# Reshaping a minibinder against TusC

Our target is TusC, a sulfurtransferase complex subunit from an unclassified Pseudohongiella.

Target sequence: MSKTRTITLLIKQAPYGSSKAKAALDMALSAAVFEQNVQLIFMSDGVFQLLPDQQPAGILAKNTSAALTALPLYGIESVYVDADSLQQRNLSLDGLAIDVESVSTEQLATLIHESDVLVTL

Starting binder: SRLRYILRRLRNRLRKLRDAYRKAGLRSDKVDRIEDMIREIDDALDNDYSDDEIEDLIDRAFDLLMEGIDIYIDSQN

Modelled complex:
């Protein structure tokens, strides 16, 4: 009854199209109202949203640093990036605008498997 | 009730936003908007508001949260 559920938002698209970012944040805030844990995973082209000075609308679009500090206000408590997605795109953790936890393919599979709800964006 | 539960959770989120505004040094009128909504929620929780009134307050509180987080992000330049 009081078990907290984990909701995973998979960000797979580059930072274009503001309506998906807004919907994801609305969903995260709604989940936080019901005391659910929300975690965010950047993978595939979604890793481009973590680059500094993003121009197109994305989940971190305005100011990557400020947007990261705002994620807990939306109820997003954990943020991860797929290491394989970074490597395939010749990106490194050092090149990202924020410190984010890198996860291996195995760790990613575990995070997804243990999620109660998975939403791909 | 379920509506009152939702309203209490929104109040908790508004309190976190207010604290973030204070730490960021935002103007008092910005903080006052958040505090006014919190007081309105407190009044509703302490009194016999109808379900329709509570639903309206939930909608307004949620909208203020979304707008308020945008204001916070903008203030961080």
């Amino acid at each position: 009854m009081s078990k907290t559920r984990t909701i995973t938002l998979l960000i797979k698209q580059a930072p274009y199209g503001s309506s998906k970012a807004k919907a994801a944040l609305d969903m995260a805030l709604s989940a936080a109202v019901f005391e659910q844990n929300v975690q965010l995973i950047f993978m595939s082209d979604g890793v481009f949203q973590l680059l500094p000075d993003q121009q197109p609308a994305g989940i971190l679009a305005k100011n990557t640093s400020a947007a990261l500090t705002a994620l807990p206000l939306y109820g997003i408590e954990s943020v991860y990036v797929d290491a394989d997605s970074l490597q395939q795109r010749n990106l490194s953790l050092d090149g990202l605008a924020i410190d984010v936890e890198s996860v291996s393919t195995e760790q990613l599979a575990t995070l997804i498997h243990e999620s109660d709800v998975l939403v791909t964006l | 009730s379920r509506l009152r539960y939702i309203l209490r959770r929104l109040r908790n989120r508004l309190r976190k936003l207010r604290d973030a505004y204070r730490k960021a040094g935002l103007r008092s009128d910005k903080v006052d908007r958040i505090e006014d909504m919190i007081r309105e929620i407190d009044d509703a929780l302490d009194n016999d508001y109808s379900d329709d009134e509570i639903e309206d307050l939930i909608d307004r509180a949620f909208d203020l949260l979304m707008e308020g987080i945008d204001i916070y992000i903008d203030s961080q330049n």

Every structure we discuss is a computer model, and every binding outcome is a prediction drawn from those models rather than a measurement.

## 1. Q76L and N77Q

We begin with Q76L and N77Q, at the end of the binder's third helix and just beyond it, and predicted affinity is higher. Leu76 rests on the target's Ala66, as the glutamine did, and a nonpolar side chain plausibly suits that methyl group better. Asn77 only grazed the target's Asn63, while the longer Gln77 also brushes Ala61 and Lys62. We cannot divide the credit, and we carry both mutations forward.

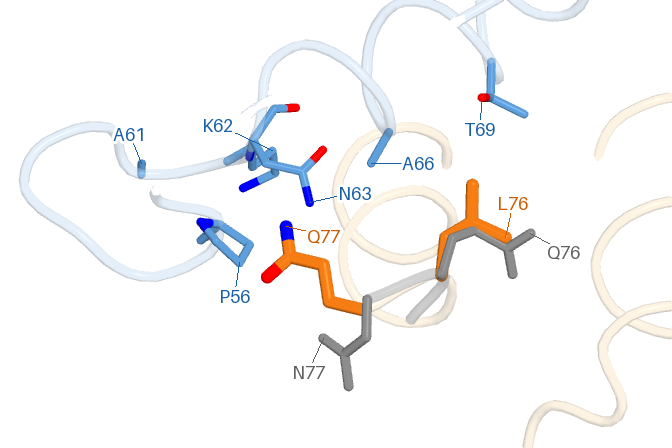
Q76L and N77Q near the target's Lys62, Asn63 and Ala66, with old side chains in gray, new ones in orange and target residues in blue. Throughout, dashed lines are the polar contacts of just the one model drawn; a bond that most other predictions lack is treated as absent in the text.

## 2. I6V and R9Y

With I6V and R9Y, both in the first helix, predicted affinity is far lower than for the best design so far. Ile6 lay against the target's Phe34, while Arg9 leaned on Val33 and Glu35 and hydrogen-bonded to the backbone of Ala32 and Val33. Valine has less reach, and tyrosine lacks arginine's charge. Either could matter, but the variant has no reliable pose to inspect. We keep neither.

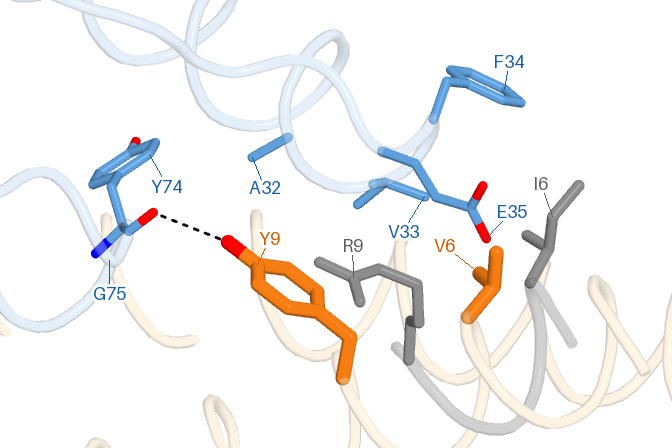
I6V and R9Y beside the target's Ala32, Val33, Phe34 and Glu35.

## 3. Y5R and R13L

Next come Y5R and R13L in the first helix, and predicted affinity is higher. Tyr5 simply lay against the target's Glu35; Arg5 keeps that contact and adds a salt bridge, a natural match for an acidic side chain. Leu13 gives up arginine's hydrogen bond to the backbone of the target's Pro72 and sits lightly by a hydrophobic patch that includes Leu29, Val33 and Leu73.

Elsewhere, the binder's Phe62 gains contact with Val33, while its Arg9 loses a backbone hydrogen bond and its Met66 slips off Leu29 and Tyr74. The new charge pair may outweigh those losses, though it is not tested alone. This becomes the best design so far.

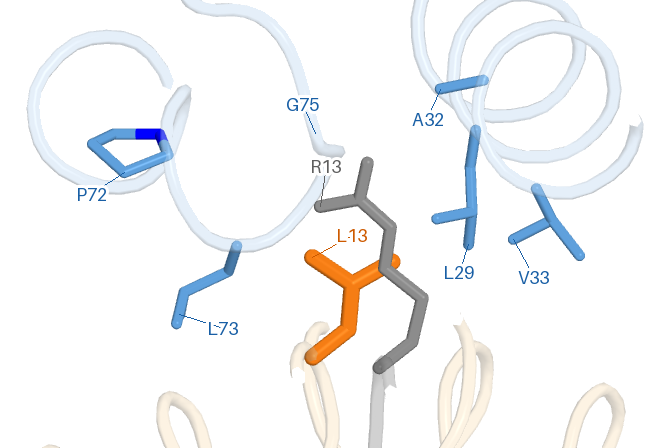
R13L among the target's Leu29, Val33, Pro72 and Leu73.

## 4. R9E and D70E

Combining R9E in the first helix with D70E in the third makes predicted affinity much lower. Arg9 lay along the target's Val33 and Glu35, so a glutamate here could face a like charge. The binder's Asp70 formed a salt bridge with the target's Lys22, and glutamate keeps the charge but lengthens the reach. With no dependable pose, repulsion remains a guess, and we drop both.

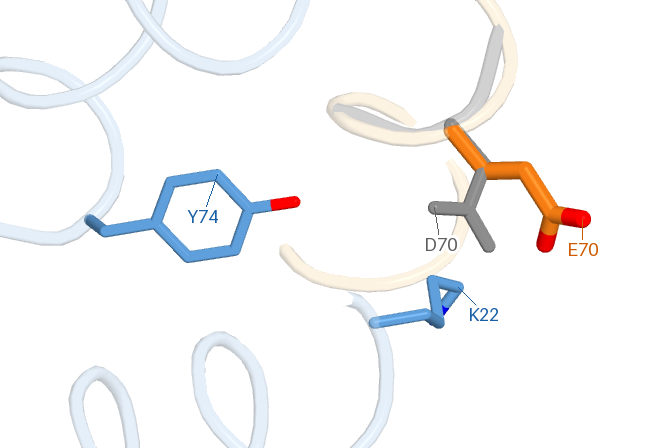
D70E near the target's Lys22 and Tyr74, with the variant laid onto the earlier design's pose.

## 5. R5F and I6Y

R5F and I6Y put two aromatic rings on the first helix, and predicted affinity is far lower. Phe5 still touches the target's Glu35 but cannot form arginine's salt bridge. Tyr6 keeps isoleucine's contact with Phe34 and also reaches Glu35. Other contacts come and go, with the binder's Arg9 leaving Glu35 and its Ile58 meeting Phe34. The lost charge pair is a likely cost, and the variant is set aside.

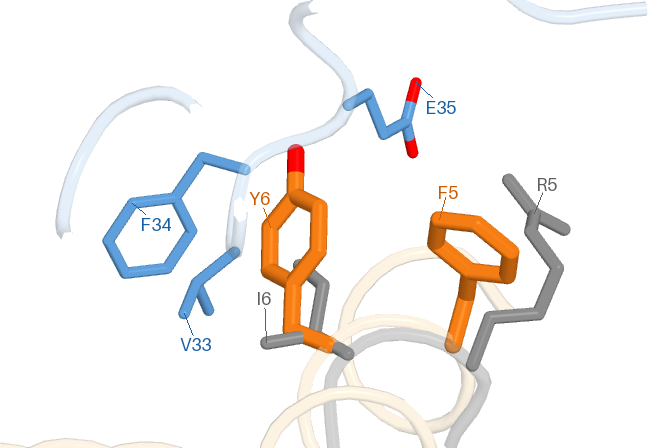
R5F and I6Y against the target's Val33, Phe34 and Glu35.

## 6. R5H and A20L

Predicted affinity is much lower with R5H and A20L, both in the first helix. Histidine is shorter than Arg5 and mostly neutral, so it is a weak substitute opposite the target's Glu35. Ala20 just skimmed the target's Leu73, and leucine may need more room than exists there. The model settles on no convincing arrangement, and we keep neither.

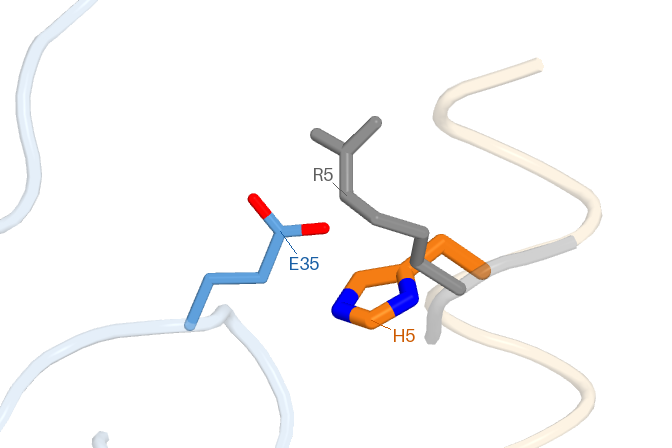
R5H next to the target's Glu35.

## 7. R9K and M66R

Now we make R9K in the first helix and M66R in the third, and predicted affinity is higher. Where Arg9 rested on the target's Val33 and Glu35, Lys9 only brushes Ala32 and Val33. The binder's Met66 touched Asp26, and Arg66 lies against both Asp26 and Leu29. Arginine's long chain and positive tip seem suited to a hydrophobic residue beside an acidic one, although no salt bridge appears. The pair shares the credit and gives us a new best design so far.

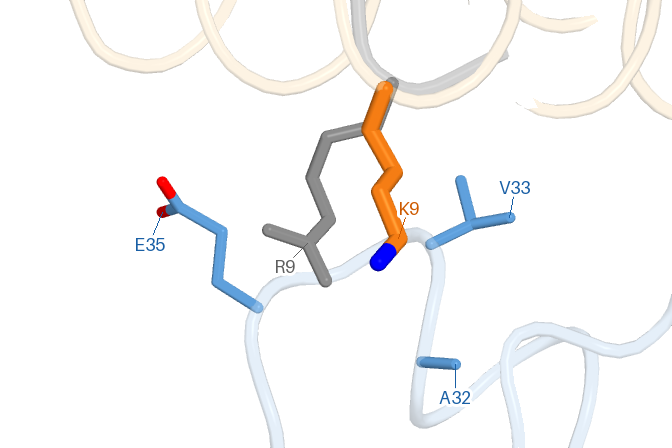
R9K by the target's Ala32, Val33 and Glu35.

## 8. I6N and R66K

For I6N in the first helix and R66K in the third, predicted affinity is far lower. Asn6 still meets the target's Phe34, but offers the ring a polar amide in place of isoleucine's hydrocarbon. Lys66 keeps arginine's charge yet hardly reaches the target's Asp26 and Leu29, which suggests that charge alone is not enough. The binder's Arg2 also loses a salt bridge with Glu35. We retain Ile6 and Arg66.

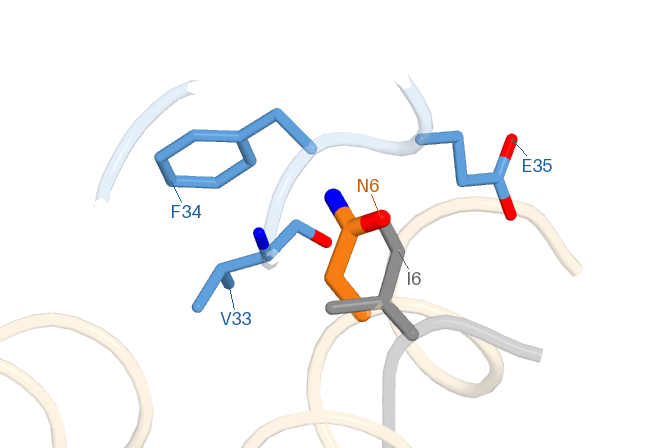
I6N beside the target's Val33, Phe34 and Glu35.

## 9. L65F and R66Y

L65F and R66Y change neighbors on the third helix, and predicted affinity comes out much lower. The binder's Leu65 and Arg66 both rested on the target's Leu29, with the arginine also covering Asp26. Two rigid rings may crowd that spot, but there is no trustworthy pose to confirm it. Neither is carried forward.

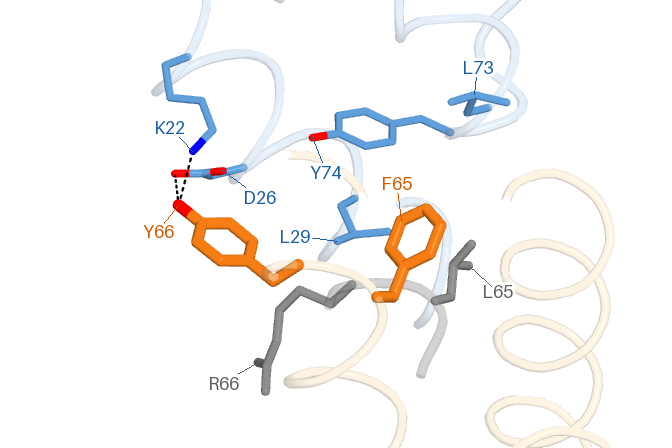
L65F and R66Y near the target's Asp26, Leu29 and Tyr74.

## 10. L13T and Y72W

Pair L13T in the first helix with Y72W in the third, and predicted affinity is far lower. Leu13 lightly bordered the target's Leu29, Val33 and Leu73, where the shorter, more polar threonine may fit poorly. The binder's Tyr72 lay on the target's Ala70 and Leu73, and tryptophan asks for more space. The modeled complex is too uncertain to separate these effects, so we move on without them.

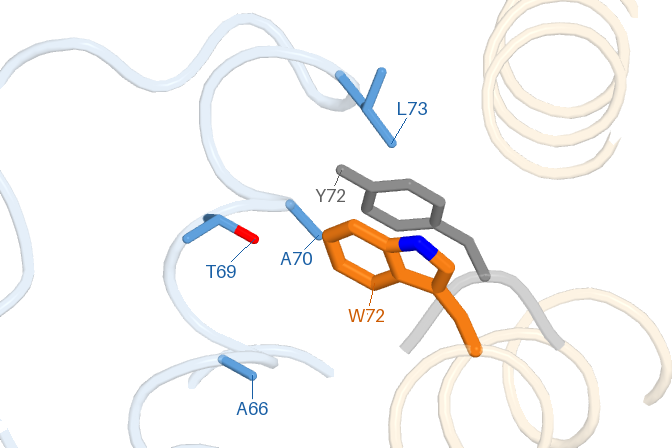
Y72W near the target's Thr69, Ala70 and Leu73.

## 11. L10R and A20G

The first-helix mutations L10R and A20G also give much lower predicted affinity. Leu10 covered the target's Val33, and arginine brings a charge to that nonpolar contact. Ala20 touched the target's Leu73; glycine removes its methyl group and tends to loosen a helix. Both are plausible costs, though no clear pose emerges. We discard the pair.

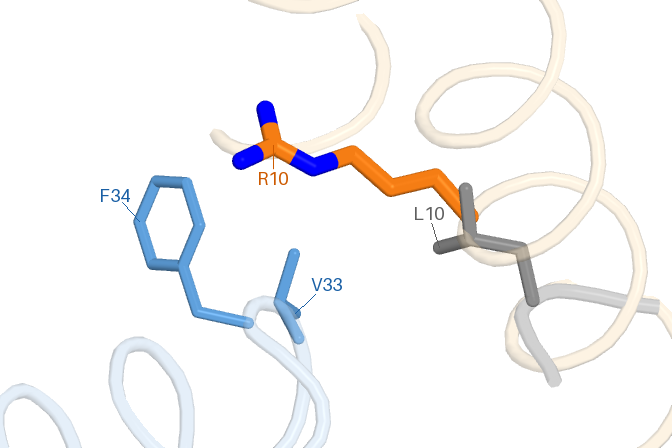
L10R beside the target's Val33 and Phe34.

## 12. L13T and L17I

Predicted affinity is far lower when L13T is joined by L17I, one turn along the first helix. Leu17 sat against the target's Leu73, and Leu13 grazed the same patch. Both replacements branch close to the backbone, which changes their shape and is less favorable in a helix. That may explain the result, but the binder cannot be placed with confidence. Both leucines stay.

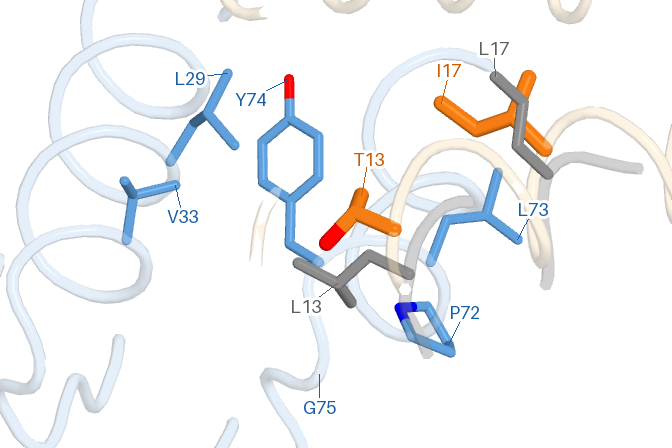
L13T and L17I facing the target's Leu29, Val33, Pro72 and Leu73.

## 13. R2K and Y72L

With R2K at the start of the first helix and Y72L in the third, predicted affinity is much lower. Arg2 made a salt bridge with the target's Glu35, which Lys2 scarcely reaches. The binder's Tyr72 spanned the target's Ala70 and Leu73, whereas Leu72 only skims Leu73. These shorter side chains seem to weaken both ends of the interface, and we keep neither.

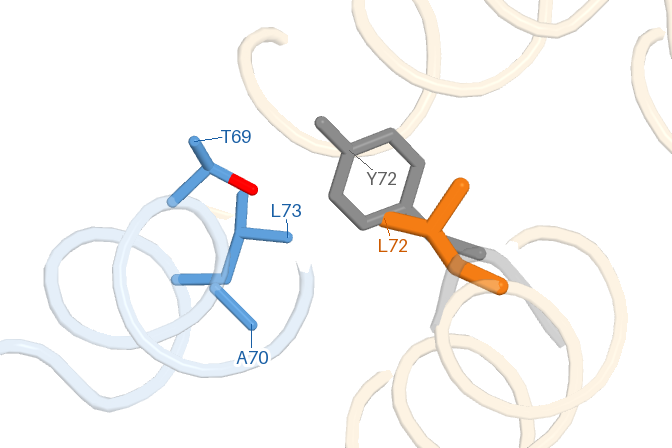
Y72L near the target's Thr69, Ala70 and Leu73.

## 14. A20V and L65V

Two valines, A20V in the first helix and L65V in the third, leave predicted affinity far lower. Val65 still meets the target's Leu29, but Val20, despite being larger than alanine, makes less contact with Leu73. The binder's Leu17 and Ile69 lose Leu73 too, and its Lys16 loses a salt bridge with the target's Glu77. The helices appear to sit differently, so the damage may extend beyond the mutated sites. We set this variant aside.

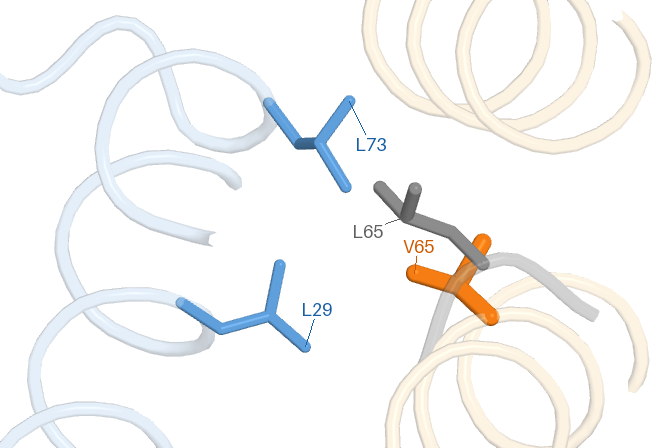
L65V beside the target's Leu29 and Leu73.

## 15. L13V and R66Q

L13V in the first helix and R66Q in the third yield much lower predicted affinity. Valine stays hydrophobic but has less reach than Leu13 toward the target's Val33 and Leu73. Glutamine lacks the length and charge that Arg66 brought to the target's Asp26 and Leu29. No reliable pose results, though the outcome hints that position 13 matters more than its light contacts suggest. Neither mutation stays.

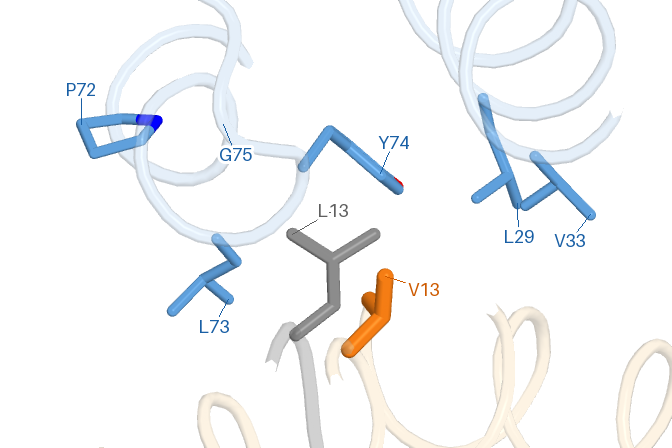
L13V among the target's Leu29, Val33, Pro72 and Leu73.

## 16. L17F and I69L

For L17F in the first helix and I69L in the third, predicted affinity is again far lower. The binder's Leu17 and Ile69 both pressed on the target's Leu73, with Ile69 also meeting Tyr74. The replacements remain hydrophobic, so shape is the likelier problem, although the pose is too uncertain to tell. We drop both.

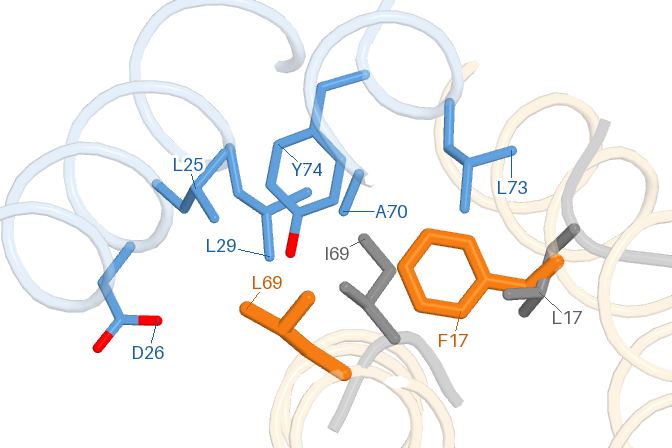
L17F and I69L around the target's Leu29, Leu73 and Tyr74.

## 17. K16V and F62W

Making K16V in the first helix and F62W in the third leads to much lower predicted affinity. Valine cannot replace Lys16's salt bridge with the target's Glu77. The binder's Phe62 lay across the target's Leu29, Ser30 and Val33, where tryptophan may be too large. We get no credible pose to test either idea, and keep the original residues.

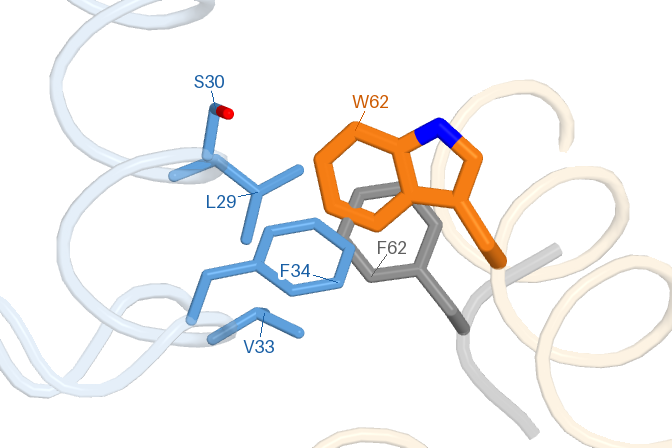
F62W by the target's Leu29, Ser30, Val33 and Phe34.

## 18. R2T and R66Y

With R2T in the first helix and R66Y in the third, predicted affinity is lower, though less severely. Thr2 loses arginine's salt bridge to the target's Glu35 and makes no lasting contact. Tyr66 lies on the target's Asp26 and Leu29, as Arg66 did. A ring can apparently fit here, which casts suspicion on L65F, or the combination, in variant 9. The best design so far still stands.

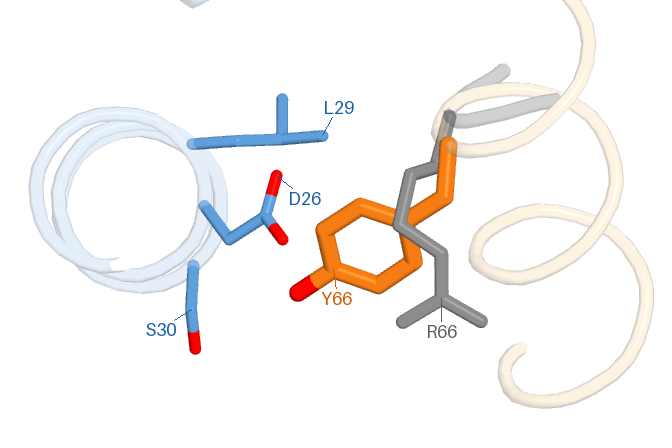
R66Y against the target's Asp26, Leu29 and Ser30.

## 19. I69M and Y72W

I69M and Y72W, both in the third helix, give far lower predicted affinity. Met69 keeps isoleucine's contacts with the target's Leu73 and Tyr74, while Trp72 holds Leu73 but loses tyrosine's contact with Ala70. Across on the first helix, Leu17 leaves Leu73 and Lys16 loses its salt bridge with the target's Glu77. Reshaping one helix seems to unseat the other, and we keep neither mutation.

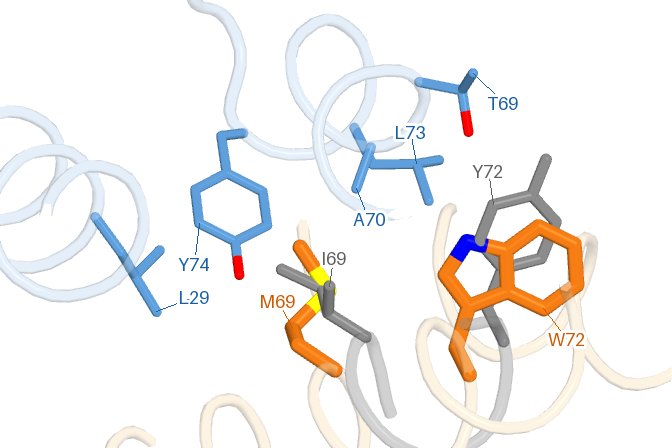
I69M and Y72W near the target's Ala70, Leu73 and Tyr74.

## What the target wants

The best design overall is variant 7, which carries Y5R, R9K, R13L, M66R, Q76L and N77Q. Its predicted affinity is far higher than the starting binder's, and its interface is modeled with confidence.

Final binder: SRLRRILRKLRNLLRKLRDAYRKAGLRSDKVDRIEDMIREIDDALDNDYSDDEIEDLIDRAFDLLREGIDIYIDSLQ

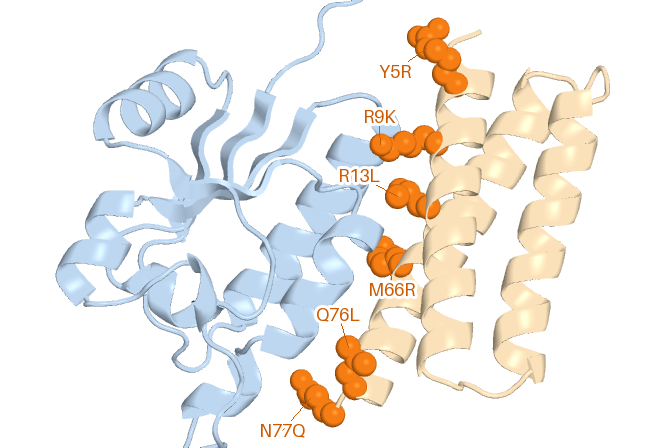
The whole final complex, with the target in pale blue, the binder in pale orange and side chains that differ from the start as orange spheres.

Because the mutations come in pairs, our preferences for single positions are inferences. The predictions favor a closely fitted hydrophobic center. On the binder's first helix, Ile6 and Leu10 cover the target's Phe34 and Val33, and Leu17 and a small Ala20 meet Leu73, with Leu13 nearby. On its third helix, Phe62 and Leu65 cover the target's Leu29, while Ile69 and Tyr72 close around Leu73. The binder's Ile73 and Leu76 extend this nonpolar surface over the target's Ala66, Ala67 and Ala70.

Around that center, the predictions favor complementary charges: the binder's Arg2 and Arg5 for the target's Glu35, Lys16 for Glu77, and Asp70 for Lys22. At binder position 66 they favor a long arginine lying across Asp26 and Leu29.

They disfavor giving up those salt bridges, placing an acid near Glu35, putting polar groups on the hydrophobic contacts, and adding bulk or branching near Leu29 and Leu73. Even conservative swaps appear in variants with much lower predicted affinity, so this surface seems to ask for a particular shape as well as suitable chemistry.